Editing a minibinder against an Aha1-like domain

The target is the Activator of Hsp90 ATPase homologue 1/2-like C-terminal domain-containing protein from Bacillaceae.

Target sequence: MMEKQGSLPEIRKTIIVDAPIEKVWEAVSTSDGIAGWWMPSTFEPILGKEFILHAGPYGDSPCKVTELIPYDRVGFDWGKDWHMSFELQQLAGDRTEFALVIPAGIMRE

Starting binder: MTVKEAFDRLMKLMRENASKREVLEAYLDFLLALFKHSFKYPMDSIVRSRAKRGPAKTEQYLEAKDNGEVFILQ

In silico complex, binder last:
Amino acid sequence: MMEKQGSLPEIRKTIIVDAPIEKVWEAVSTSDGIAGWWMPSTFEPILGKEFILHAGPYGDSPCKVTELIPYDRVGFDWGKDWHMSFELQQLAGDRTEFALVIPAGIMRE
Amino acid sequence: MTVKEAFDRLMKLMRENASKREVLEAYLDFLLALFKHSFKYPMDSIVRSRAKRGPAKTEQYLEAKDNGEVFILQ
Repeated sequence: MMEKQGSLPEIRKTIIVDAPIEKVWEAVSTSDGIAGWWMPSTFEPILGKEFILHAGPYGDSPCKVTELIPYDRVGFDWGKDWHMSFELQQLAGDRTEFALVIPAGIMRE
Repeated sequence: MTVKEAFDRLMKLMRENASKREVLEAYLDFLLALFKHSFKYPMDSIVRSRAKRGPAKTEQYLEAKDNGEVFILQ
């Protein structure tokens, strides 16, 4: 258990949805898609693009797209210190595995 | 886990001043529940996101009624 000192391990949470990967990709790669399950934003699927997550009473969170591989993943910087990625994997039977990922980092607990 | 179950657990951890990691993991579980819900009941998601479909009530996002904290990360 001698992991990286002063860093947090990756957080990865997954779920399987009964939808083809193309539909799941739309849900995480467009501002309308993200608004349908998460929150309104000015997201655009363009690597390096800055965007805003509108967190309601907590105000706006500045973000920047840092990963973009169609039908595979989209990741972004969230505020100053946070990173989040949406990762997709096609499964048999028109199903998709969807993961929310906070990468391992150097943050203190 | 249902959306309600995930939300209730998140709120409980926040009220108890649970660690930041525990709260974050509960928030991600809540987001997964929302995500799955949006594919199980697409008409509900479409209705709640009417701004995507038509001009009438185009700005009517289904806000978290009574507690606008449903979508908030700490």

Every structure and every effect on binding described here was computed, not measured.

The first step changed L to K at position 28, in helix 2 of the starting binder, which served as the template. Predicted recognition of the target was far poorer. L28 had rested against the target's I11, K13, L100 and I102, whereas the variant could not be placed reliably. A charge probably suited this largely nonpolar patch badly.

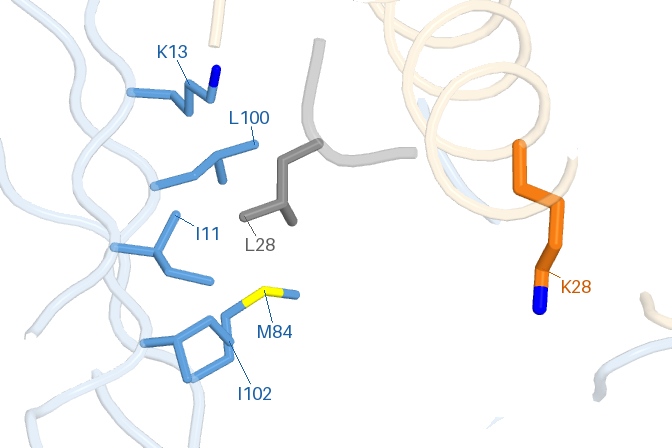
L to K at position 28, laid onto the earlier pose near target I11, K13, L100 and I102, with the old side chain gray, the new one orange and the target blue. In every panel, a dashed line is a polar contact in that particular model; the description keeps to bonds found in a majority of the models.

The next edit was L to A at position 28. Its computed effect, judged against the template, was neutral. Alanine only grazed the patch, but the binder shifted, bringing its Y27 against target W78 and its L31 against target M84. These contacts may have compensated. The template was kept.

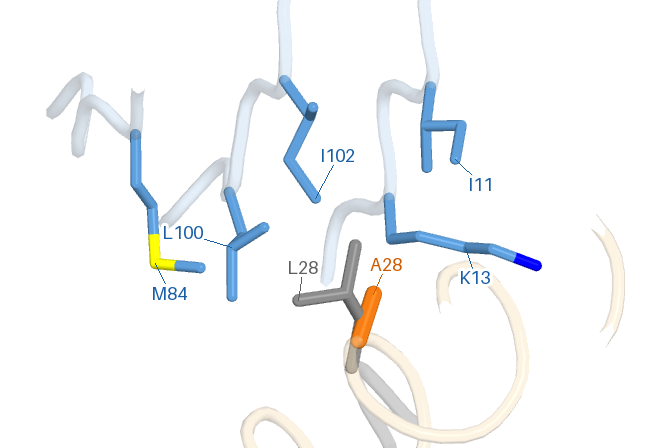
L to A at position 28, near target I11, K13, L100 and I102.

S to H at position 49, in helix 3, came with L to F at loop position 73. Interaction with the target was predicted to be unaffected. Histidine gave up serine's faint touch on target A35, while phenylalanine newly reached target W82. Neither edit was retained.

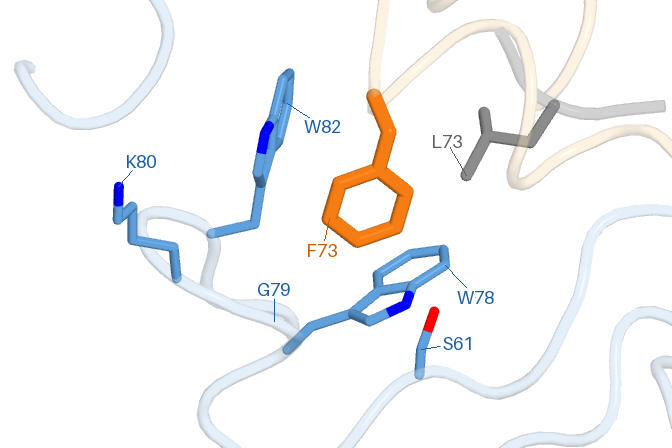
L to F at position 73, with the old binder laid onto the new pose, near target W78, K80 and W82.

Following F to Y at position 35 and F to I at loop position 71, modelled binding was reduced. Y35 hydrogen-bonded to the backbone of target V24 but lost V17, and I71 lost phenylalanine's contact with target W38. The binder shifted, loosening other helix 2 contacts. A hydroxyl may fit poorly in the nonpolar pocket around position 35, though either edit could have been responsible.

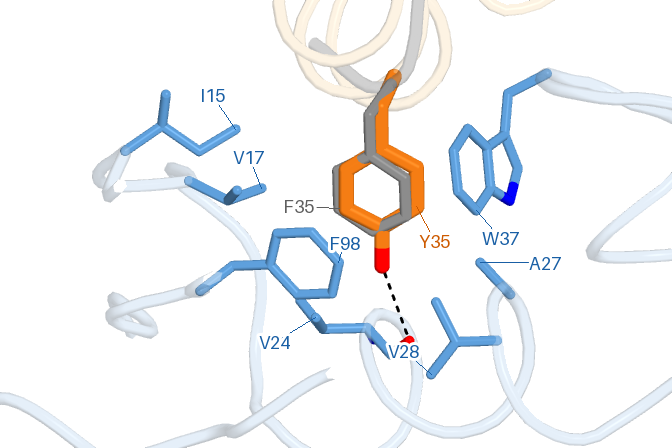
F to Y at position 35, near target V17, V24, V28, W37 and F98.

L to A at position 24 with Y to A at position 27 was expected to weaken binding. A24 reached target M107 but lost I11 and I102, and A27 could not make tyrosine's hydrogen bond to target W38. Shrinking both side chains probably left this face of helix 2 underfilled.

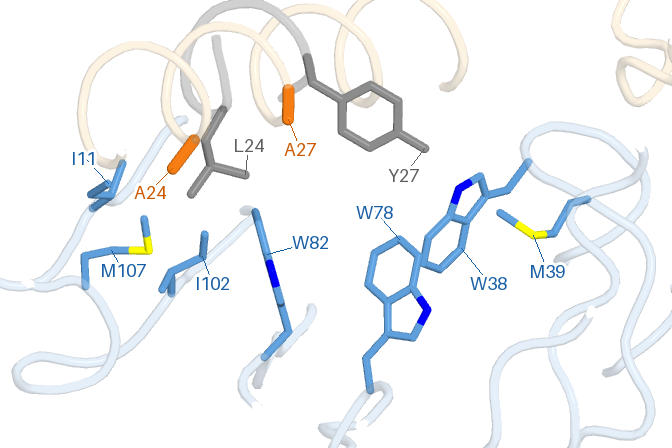
L to A at position 24 and Y to A at position 27, near target I11, W38, W82 and I102.

E to L at position 25 with L to F at position 32 rendered the binder far less potent in the prediction. E25 had formed a salt bridge with target K13, and L32 had lain against target K13, T14, I15, F98 and L100. No dependable pose emerged to show which change mattered.

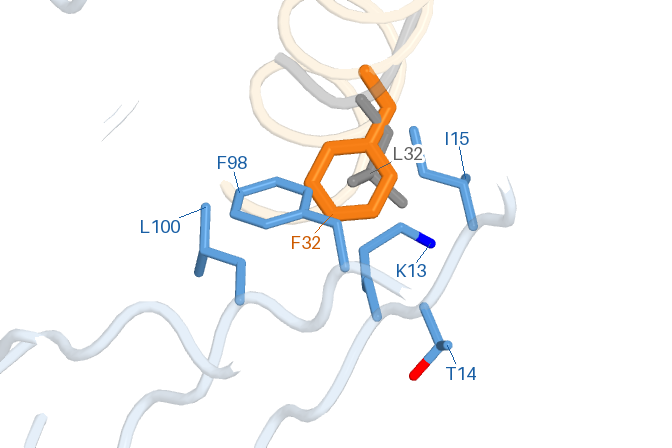
L to F at position 32, near target K13, I15, F98 and L100.

With M to Y at loop position 43, predicted recognition was far better. Methionine had made no lasting contact, while tyrosine lay against target G36, where the absence of a side chain can let a flat ring approach the backbone. The binder also shifted, adding contacts with target W37, M84 and E109 while losing the salt bridge from its E25 and the hydrogen bond from its Y27. The ring may have anchored the loop. This variant became the template.

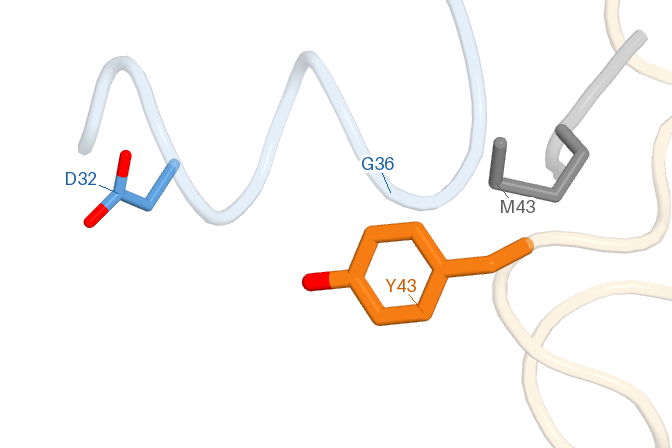
M to Y at position 43, with the old binder laid onto the new pose, near target D32 and G36.

The computed effect of K to Q at position 52 with P to F at position 55 was an improvement. Q52 traded contacts with target P40 and Y58 for a hydrogen bond to the backbone of H54. Proline had touched only target M39, but F55 also reached W38, L53, S61 and W78. Filling this hollow or relieving helix 3 of a proline could have helped, though neither edit was tested alone. Both entered the template.

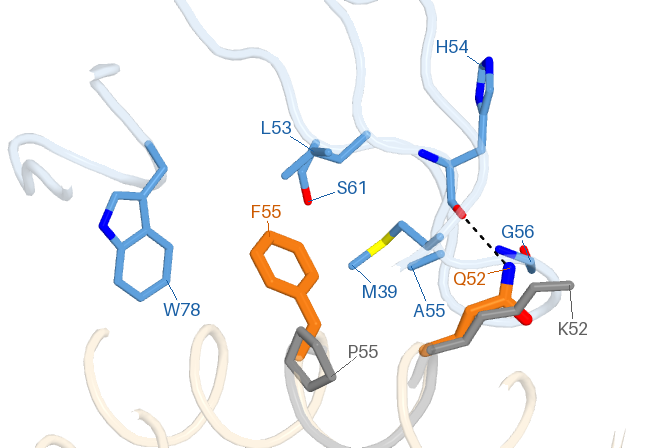
K to Q at position 52 and P to F at position 55, near target M39, L53, H54 and W78.

Under D to S at loop position 44, interaction was predicted to be favoured. Neither residue held a steady contact with the target. However, the binder's neighbouring Y43 exchanged contacts around target D32, A35 and G36 for packing against W37 and a hydrogen bond to the backbone of W38. Serine may have let the loop settle differently, and it was carried forward.

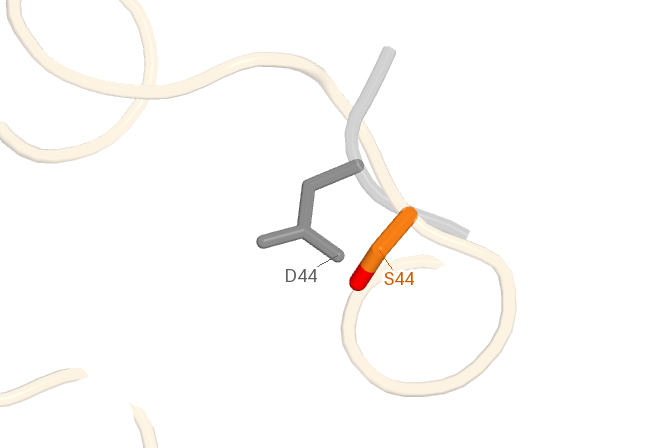
D to S at position 44, with no target residue close enough to be drawn.

Following E to Q at position 63, in helix 3, modelled binding was essentially unaltered. Both side chains only brushed target W82, with glutamine also grazing K80, so the charge seemed to matter little at this edge. The template stayed.

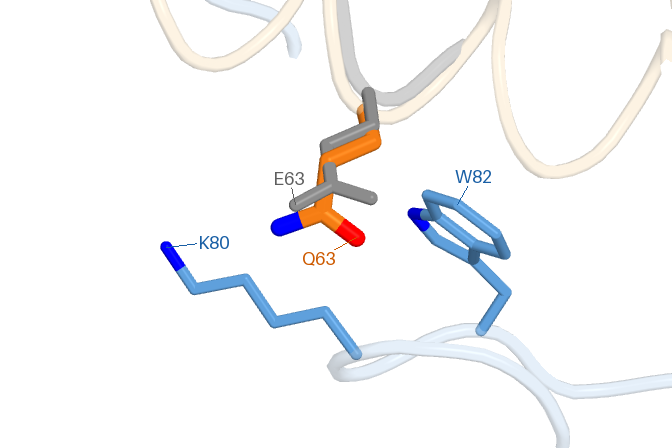
E to Q at position 63, near target K80 and W82.

L to E at position 28 with A to I at position 51 was expected to weaken binding. E28 hydrogen-bonded to the backbone of target K13 and I102 but lost M84. I51 added target M39 to alanine's contact with W38, while the binder's Y43 lost its hydrogen bond to W38. Burying a charge may again have been costly, although the larger residue at 51 could also have contributed.

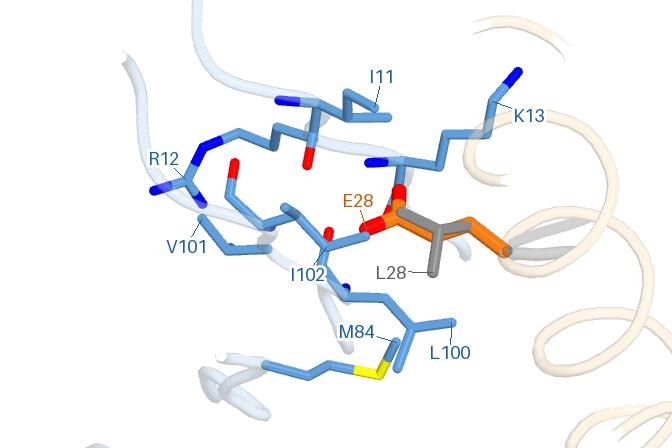
L to E at position 28, near target I11, K13, L100 and I102.

L to F at position 32, now alone, left the binder neither more nor less potent in the prediction, and was not kept. The ring preserved leucine's contacts and added target A99. This cast suspicion for the earlier paired loss on the edit at 25, or on the combination, though the template had since changed.

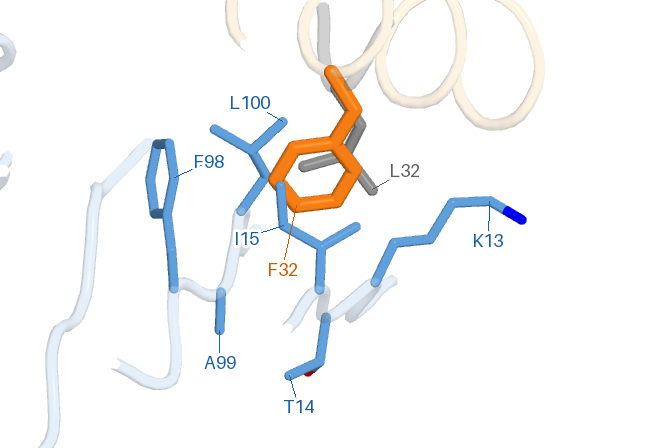
L to F at position 32, near target I15, F98, A99 and L100.

With Y to F at position 27 and D to F at position 66, predicted recognition was intact. F27 exchanged the hydrogen bond to target W38 and contact with M84 for packing against W78. F66 met target K80, where aspartate had only skimmed W82 and R108. The exchanges brought no clear gain, and the template stood.

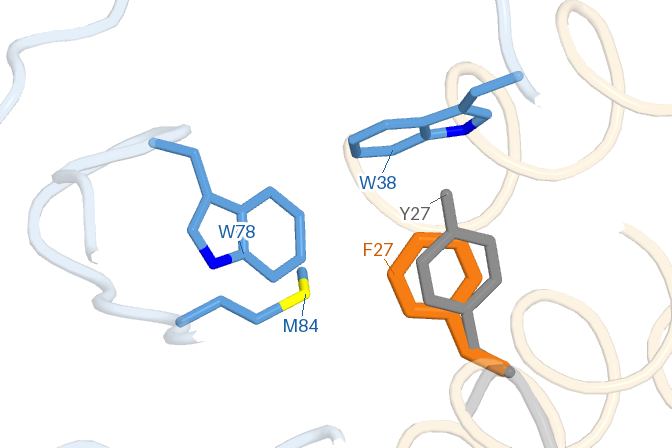
Y to F at position 27, near target W38, W78 and M84.

The computed effect of F to L at position 35 was neutral. Leucine retained target V28, W37 and F98 but lost V17, V24 and A27, while the binder's F39 picked up V24. A smaller nonpolar residue apparently sufficed, but it was not adopted.

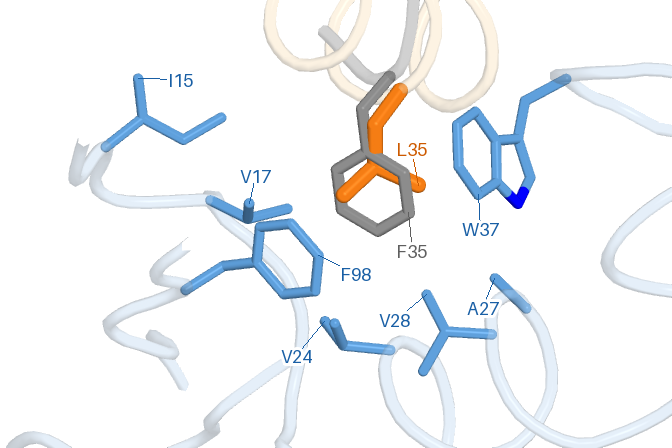
F to L at position 35, near target V24, V28, W37 and F98.

Under E to V at position 59, in helix 3, interaction was predicted to be unaffected. Valine gave up hydrogen bonds to target S61 and the G79 backbone, kept contact with G79 and W82, and added W78. Nonpolar packing may have offset the lost bonds. The template retained glutamate.

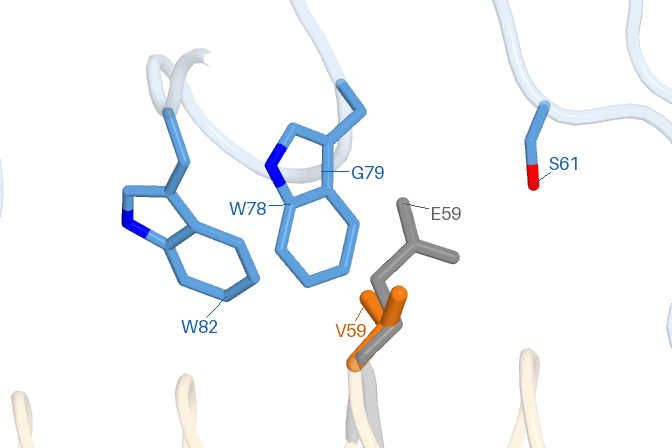
E to V at position 59, near target S61, W78, G79 and W82.

Following F to H at position 55, modelled binding was about the same. Histidine lost target W38, still lay against M39, L53 and W78, and hydrogen-bonded to S61. The hollow seemed to accept a polar ring too, but the template kept phenylalanine.

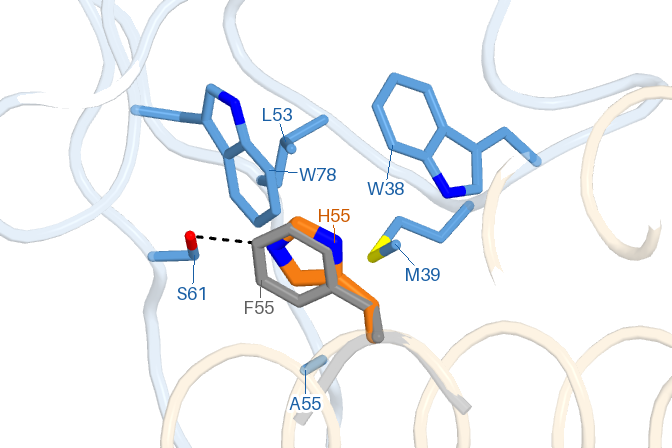
F to H at position 55, near target M39, L53, S61 and W78.

Y to F at position 27, on its own, was expected to leave binding as it was. The ring again moved from target W38 and M84 to W78, suggesting that the hydroxyl was dispensable. The template was unchanged.

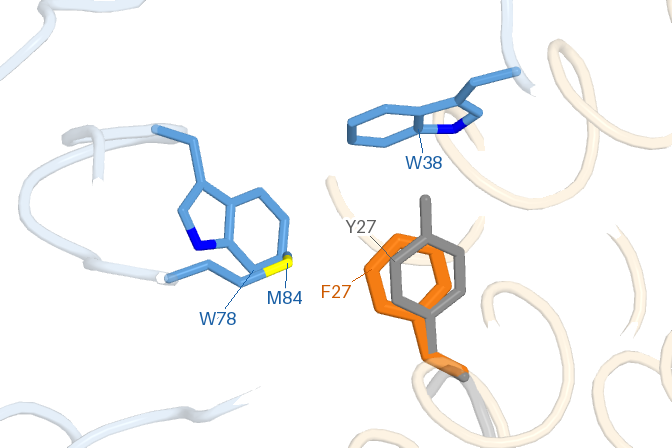
Y to F at position 27, close to target W38, W78 and M84.

D to Y at position 66 with G to V at loop position 68 rendered the binder less potent in the prediction. Y66 met target K80, and position 68 still made no steady contact. The binder's R53 lost its hydrogen bond to target Y58, and its E59 lost contact with target W82. Since phenylalanine at 66 had been tolerated in another pair, valine may have strained a loop that needed glycine's flexibility, but this was not isolated.

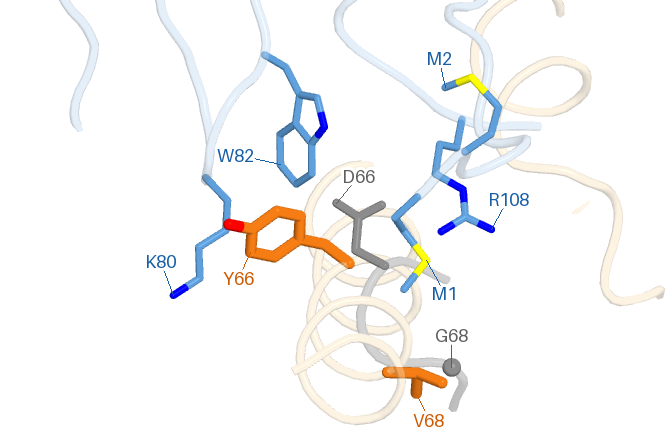
D to Y at position 66 and G to V at position 68, near target K80, W82 and R108.

The best design overall carried M to Y at position 43, D to S at position 44, K to Q at position 52 and P to F at position 55. Its interface was modelled with confidence, and it was predicted to bind far better than the start.

Final binder: MTVKEAFDRLMKLMRENASKREVLEAYLDFLLALFKHSFKYPYSSIVRSRAQRGFAKTEQYLEAKDNGEVFILQ

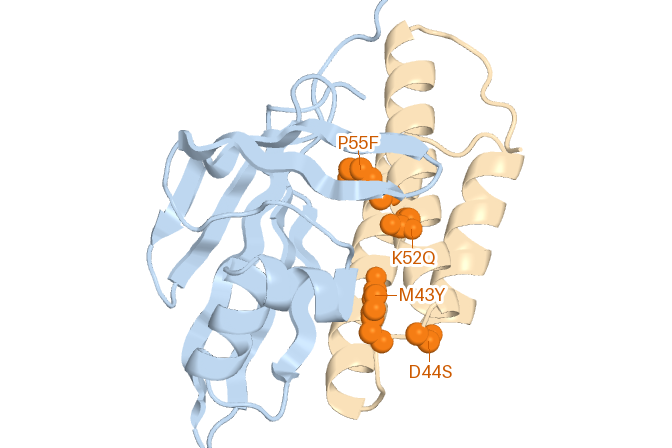
The final complex, with the target pale blue, the binder pale orange and the side chains that differ from the start as orange spheres.

The predictions favour a nonpolar face on helix 2, with binder positions 24, 28, 31, 32 and 35 covering the target from I11 and I102 across to W37 and F98. There was latitude in size, since alanine at 28, phenylalanine at 32 and leucine at 35 were each tolerated, as was either tyrosine or phenylalanine at 27. Beyond that helix, the predictions favour tyrosine at 43 against target G36, W37 and W38, serine rather than aspartate at 44, and glutamine at 52 together with a ring at 55 beside target M39, L53 and W78. Positions 59 and 63 did not appear to need their charge.

The clearest thing to avoid is a charge at 28. The predictions also discourage leucine at 25, tyrosine at 35, shrinking 24 and 27 together, and valine at 68, although each of these warnings rests on paired edits.